Redesigning a nanobody against a bacterial PemK-like protein

A phenylalanine projected from a loop of the target, a bacterial PemK-like protein, beside a patch of mostly hydrophobic strand residues bordered by lysines. Every structure and binding outcome here was computed, and none was tested experimentally.

Target sequence: MSGKITYKQRDIVLTKFPFSNLVDFKVRPVLVLSKNSYNRKYADVIVCAVTSNLEESEYGHTITTASLEEGHLKLTNKIRVDAIANIEQAIIIKKIGCLKSALFNKVLKMIDTLFIDIK

Starting nanobody, numbered sequentially rather than by an antibody scheme: QVQLVESGGGLVQAGGSLRLSCAASGFTSGFYLTHWYRQAPGKEREWVAAIDNEGSYTHYADSVKGRFTISRDNAKNTVYLQMNSLKPEDTAVYYCNVLIIEGLEPDGEYWGQGTQVTVSS

Computed backbone of the complex, before any changes:
């Protein structure tokens, strides 16, 4: 009965792919974006994708093990800040690591540039 | 090399129950997921349920939630699917699948040969 896990901002987690109409179970890494008070209150978290596809992208940011406060990455990965989703915490499989605070602030700034269309 | 053998399939009337087993051998260590999939005649294979190697994560497809339970006995290296309140639409070949995860990536995938489940009305 115990074992409810509340995931925290900056966590990198493995999750089932978020769309329920997929016929295959696929595992995807994601970065938790939503703040801790949101994550404790709601069953969902807001995330963005993490991928080993390093193709150039305007809204991608490269990460390695050096980018993490906790955990280890076997391969260089990219955070796709434009690949945002709402997912249930129940489909999250496990925490793999945690992004350093300074790098997470850069991610937040990239998200701002995605949504701000002023000038 | 992981090898998987399913058992426990058969013919059952609607509303009945069956328990499937997936016995694993040639085991690897580390993080992995065991899944049940099923494939009905003329349809694409669909995912049914998942359990991690410690039994702390379980997840179900909406079509079976509340009726099926996935579990494991690590002493026997076996994963089970308890299927209750069976319906004719549950008729399919059921396959066991192991997905090995290394870091953030799949690192190997293994399938059993399947076991037939037939639910008559």
């Amino acid at each position: 009965m115990s074992g409810k896990i509340t995931y925290k901002q900056r966590d990198i987690v493995l999750t089932k792919f978020p769309f329920s109409n997929l016929v295959d179970f696929k595992v995807r890494p994601v970065l938790v974006l939503s703040k801790n008070s949101y994550n404790r209150k709601y069953a969902d978290v807001i995330v963005c994708a993490v991928t080993s596809n390093l193709e150039e992208s305007e809204y991608g940011h490269t990460i390695t093990t050096a980018s993490l406060e906790e955990g280890h990455l076997k391969l260089t990965n990219k955070i796709r800040v434009d690949a945002i989703a709402n997912i249930e915490q129940a489909i999250i499989i496990k925490k793999i690591g945690c992004l350093k605070s300074a790098l997470f602030n850069k991610v937040l700034k990239m998200i701002d540039t995605l949504f701000i269309d002023i000038k | 090399q992981v090898q998987l053998v399913e058992s426990g399939g058969g013919l059952v009337q609607a509303g009945g129950s069956l328990r499937l087993s997936c016995a694993a051998s040639g085991f690897t260590s580390g993080f992995y997921l065991t899944h049940w999939y099923r494939q009905a005649p003329g349809k694409e294979r669909e995912w049914v349920a998942a359990i991690d190697n410690e039994g702390s994560y379980t997840h179900y497809a909406d079509s079976v939630k509340g009726r099926f339970t996935i579990s494991r006995d690590n002493a026997k290296n076996t994963v089970y699917l308890q299927m209750n309140s069976l319906k004719p639409e549950d008729t399919a070949v059921y396959y066991c699948n192991v997905l090995i995860i290394e870091g953030l990536e799949p690192d190997g995938e293994y399938w059993g040969q399947g076991t037939q489940v037939t639910v008559s009305s």

That phenylalanine, F25, lay against the binder's H35, W47, A50 and Y57, while framework Y37 hydrogen-bonded to its backbone. CDR1 covered target L14, I93 and K94, and CDR3 placed L104 among target I12, P29, L73 and I96. This design was the first running best.

Trial 1. As a result of H59I and L99R, much predicted affinity was lost. H59 in CDR2 had rested against target K16, and L99 in CDR3 had grazed target V27. The variant could not be placed reliably, so its contacts were unknown. Arginine may have been unwelcome beside a hydrophobic patch, but neither replacement was tested alone.

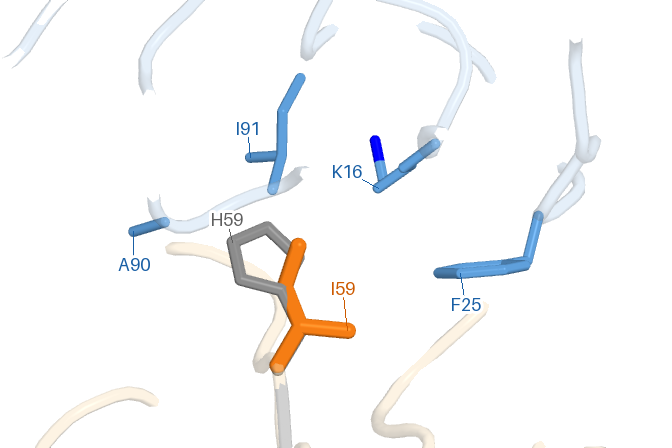
H59I near target K16, F25 and I91, overlaid on the earlier pose, with the old side chain gray, the new one orange and target residues blue. Only one of the repeated predictions is pictured each time, with dashes for its possible hydrogen bonds; some don't hold up in repeat predictions, and the text doesn't count them.

Trial 2. The predicted binding call for F31M and L33I, both in CDR1, was a large loss. F31 had covered target L14, I93 and K94, with L33 also touching I93. No dependable pose emerged. Both new side chains were hydrophobic, suggesting that shape mattered as well as greasiness.

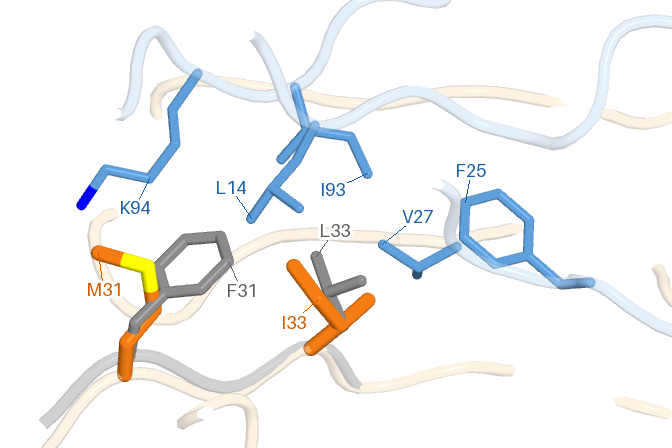
F31M and L33I near target L14, I93 and K94, overlaid on the earlier pose.

Trial 3. With Y57F, E102D and P106L, the binder was predicted to bind more strongly and became the running best. F57 in CDR2 kept tyrosine's contacts with target F25, I91, I92 and I93, a nonpolar surface that plausibly had little use for a hydroxyl. In CDR3, D102 stayed against target K74, position 106 still made no lasting contact, and E105 newly reached target L75. The credit could not be divided.

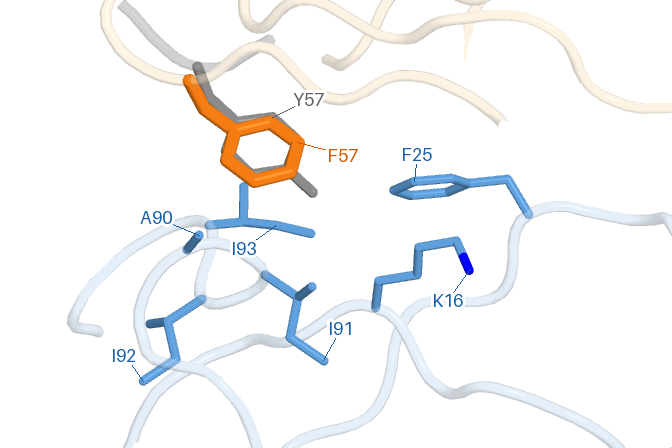
Y57F beside target F25, I91, I92 and I93.

Trial 4. After F57Y, D102E and L104W, predicted affinity fell sharply, and no trustworthy pose remained. The first two replacements merely restored starting residues, which made tryptophan the main suspect. L104 had nestled among target I12, L14, P29, L73 and I96, where a double ring may not have fitted.

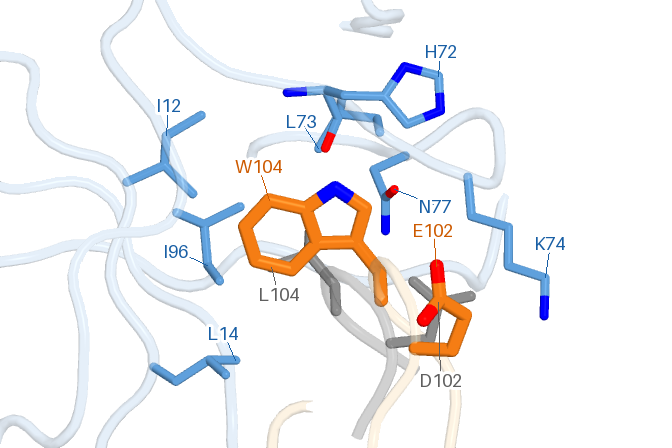
L104W and D102E near target I12, L73, K74 and I96, overlaid on the earlier pose.

Trial 5. For F31Y with F57V, the predicted call was a large loss, and the binder's placement became uncertain. Tyrosine preserved the ring that had met target L14, I93 and K94. Valine was the more drastic change, probably too short to span target F25 and I91 through I93.

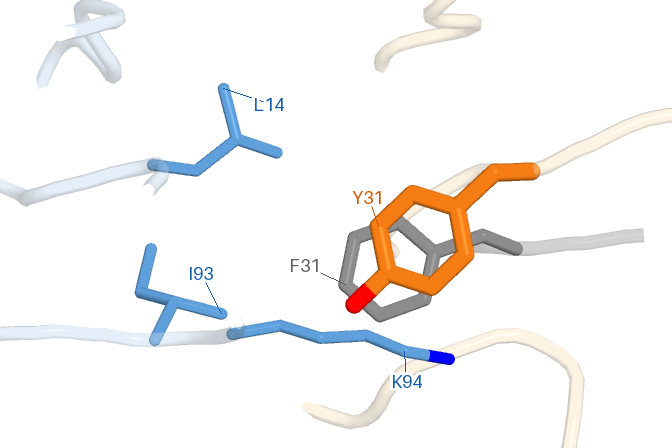
F31Y beside target L14, I93 and K94.

Trial 6. Carrying L33Y and I101V, the binder was predicted to bind far more weakly than the running best. L33 had touched target I93, and I101 in CDR3 had met target L14 and V27. Tyrosine may have crowded one spot, or valine underfilled the other, but the model was too uncertain to say.

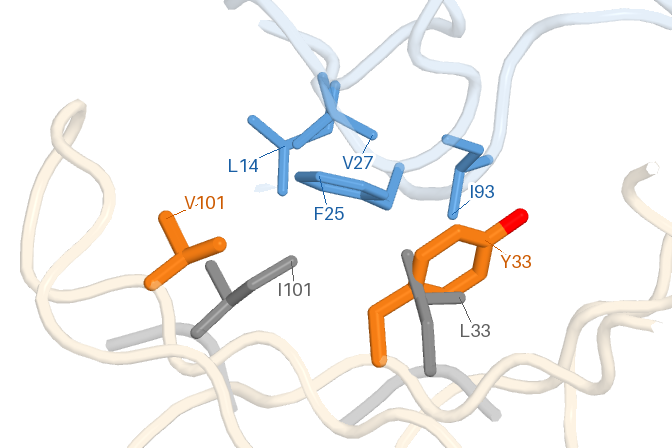
L33Y and I101V near target L14, V27 and I93.

Trial 7. As a result of F31I, L99Y and I101Y, predicted affinity dropped steeply. Position 31 gave up its ring over target L14, I93 and K94. Larger, more polar side chains replaced L99, which had brushed target F25, and I101, which had lain against target L14 and V27. Without a credible pose, the cause stayed unresolved.

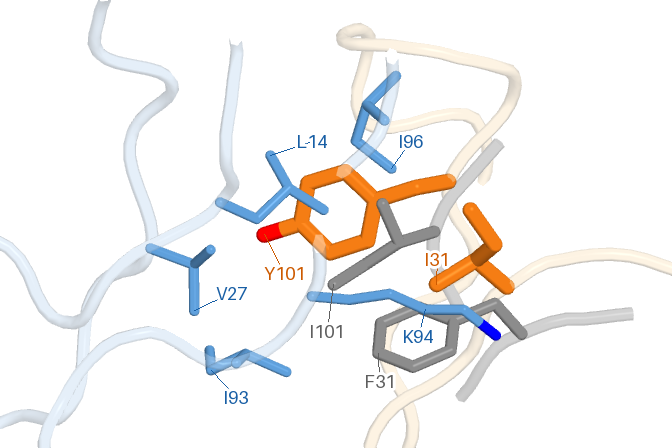
F31I and I101Y near target L14, V27, I93 and K94.

Trial 8. The predicted call for G55S, S56H and E105M was a loss. Positions 55 and 56 in CDR2 stayed clear of the target. M105 kept the contact with target L75 and added K74, whose backbone also hydrogen-bonded to that of binder G103. These additions did not explain the decline, though losing a negative charge near a lysine or a flexible glycine might have contributed.

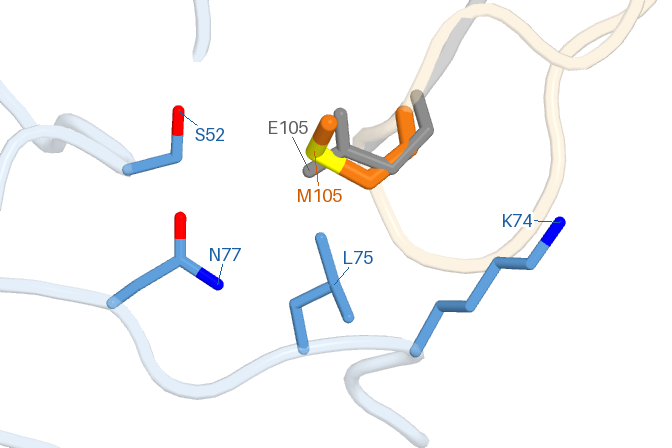
E105M beside target K74 and L75.

Trial 9. With F57I and D107G, the binder was predicted to bind far more weakly, and its pose was unreliable. The replacements removed the ring against target F25 and I91 through I93, along with the salt bridge from D107 in CDR3 to target K74. Either could have been costly.

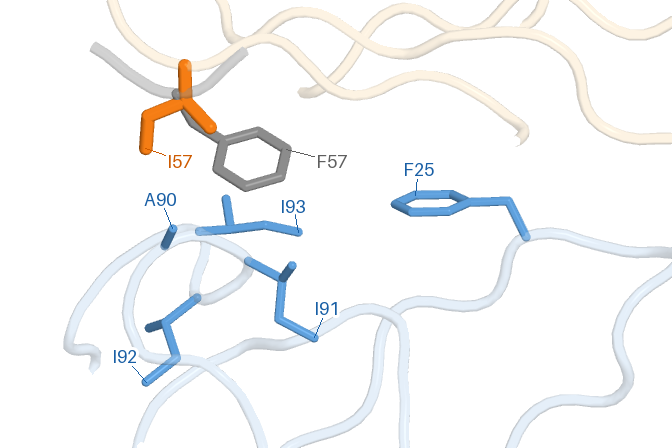
F57I near target F25, I91 and I93.

Trial 10. Through F31Y and H35F, predicted affinity was gained, and both entered the running best. Y31 kept target I93 and K94 but left L14. F35 in CDR1 met target F25 as histidine had, presumably as a better nonpolar partner. Binder E54 gained a salt bridge to target K94, and H59 reached F25. Tyrosine was evidently tolerated at 31, pointing to F57V as the likelier problem in trial 5.

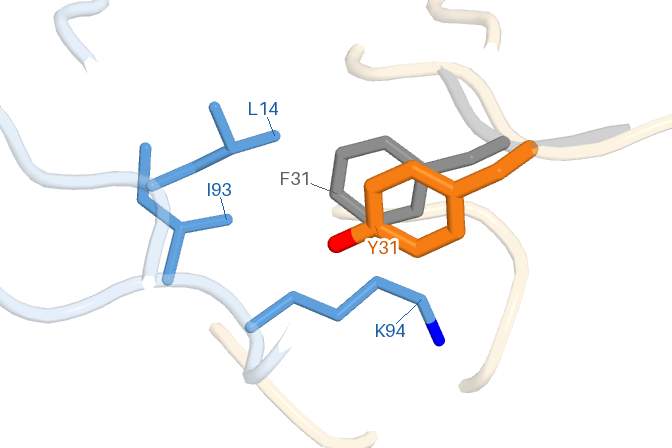
F31Y beside target L14, I93 and K94.

Trial 11. The predicted call for G103N and E105Q was no change, and neither was kept. Glycine had only skimmed the target, whereas N103 hydrogen-bonded to the backbone of target H72 and K74 and touched L73. Q105 kept target L75 but lost K74, while binder W47 and H59 lost target K16 and H59 also left F25. Gains and losses may have cancelled.

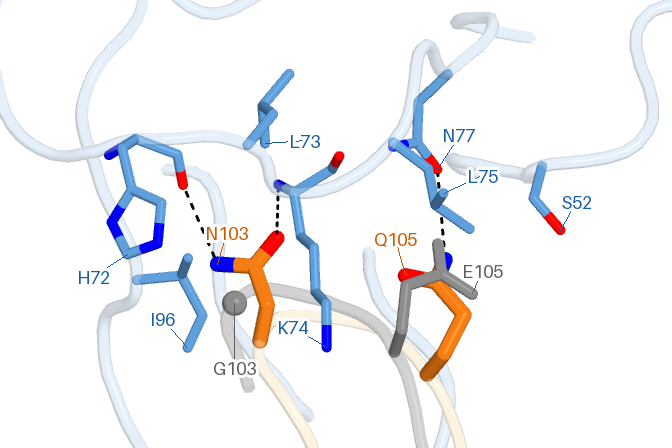
G103N and E105Q near target H72, L73, K74 and L75.

Trial 12. With Y31F and D102Y, the binder was predicted to bind about as strongly as the running best, which stayed in place. F31 regained target L14, and Y102 touched target H72 as well as K74, but binder E54 lost its salt bridge to K94. Position 102 apparently did not require an acid.

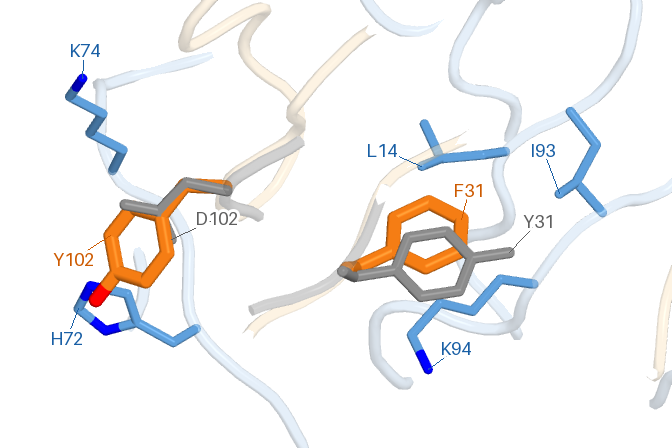
Y31F and D102Y near target L14, H72, K74 and K94.

Trial 13. As a result of Y31Q and H59Y, much predicted affinity was lost. Q31 kept target K94 but left I93, and the E54 salt bridge disappeared. Y59 added target I91 to its contacts with K16 and F25, and binder Y37 hydrogen-bonded to target D24. These gains may not have repaid the loss of a ring over the hydrophobic strands.

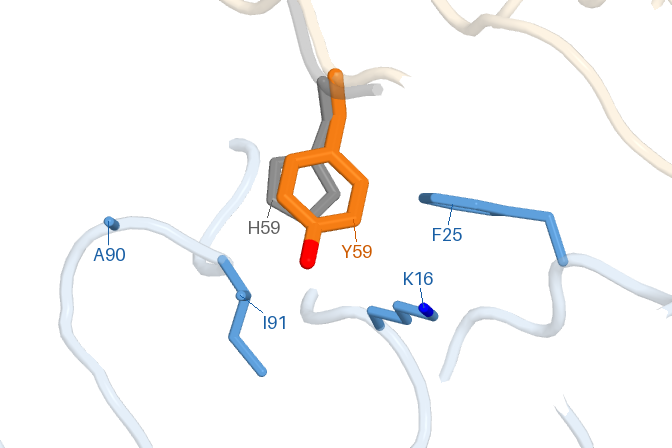
H59Y beside target K16, F25 and I91.

Trial 14. The predicted call for D52L and I101F was a gain, and both were carried forward. D52 in CDR2 had made no lasting contact, whereas L52 lay against target I93 and K94. F101 reached target V27 as well as L14. Binder Y31 shifted from target I93 to L14 and I96, and Y37 hydrogen-bonded to target D24. Fuller nonpolar coverage of the strands was the likely benefit.

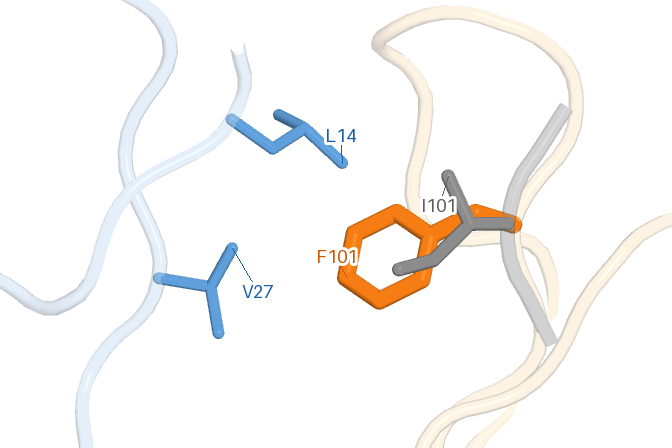
I101F beside target L14 and V27.

Trial 15. With Y31F and F35I, the binder was predicted to bind more strongly and became the running best. F31 retained target L14, K94 and I96. I35 still touched target F25, and binder L33 now joined it, although Y37 lost its bond to D24. The smaller isoleucine may have let F25 settle more snugly, but its effect was not isolated.

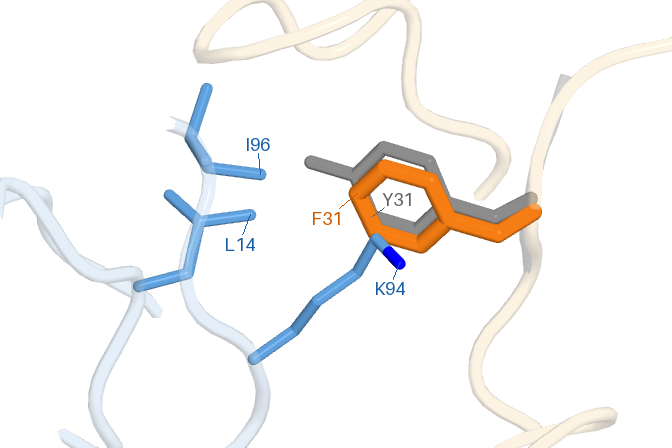
Y31F beside target L14, K94 and I96.

Trial 16. After F57I and L104Y, predicted affinity fell sharply, and both were discarded. I57 held only target I93, giving up F25, I91 and I92. Y104 left target I12 but reached V50 and hydrogen-bonded to N77. Binder W47 gained contact with target V23, while E54 drew away from K94 and H59 from K16. The lost contacts at 57 offered the clearest explanation, though tyrosine may also have strained its pocket.

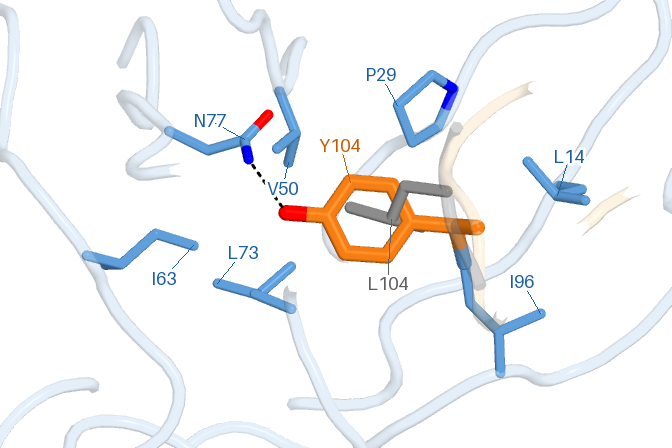
L104Y among target L14, P29, V50, L73 and N77.

The best design overall came from trial 15. It differed from the start by H35I, D52L, Y57F, I101F, E102D and P106L, and was predicted to bind far more strongly, with a confidently modelled interface.

Final sequence: QVQLVESGGGLVQAGGSLRLSCAASGFTSGFYLTIWYRQAPGKEREWVAAILNEGSFTHYADSVKGRFTISRDNAKNTVYLQMNSLKPEDTAVYYCNVLIFDGLELDGEYWGQGTQVTVSS

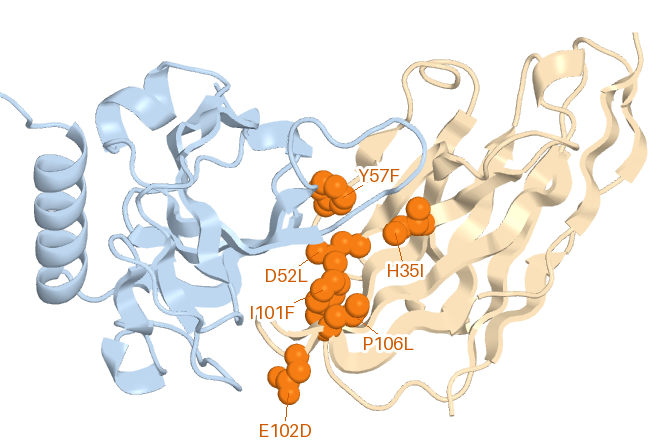
The final complex, with the target pale blue, the binder pale orange and side chains that differ from the start as orange spheres.

The predictions favored a nonpolar enclosure for target F25, built from binder L33, I35, W47, A50 and F57, with Y37 and W47 hydrogen-bonding to the target loop's backbone. Over the strands, they favored phenylalanine or tyrosine at 31, leucine at 52 and phenylalanine at 101, with L104 in the neighbouring hydrophobic pocket. At the rim, E54 paired with target K94, and D102 and D107 with K74, although the charge at 102 appeared dispensable.

The predictions disfavored variants that removed the ring at 31 or 57, enlarged L104, or replaced L33, H59 or L99. Extra hydrogen bonds alone did not ensure a gain. Because replacements always came in groups, these preferences remained inferences about individual positions.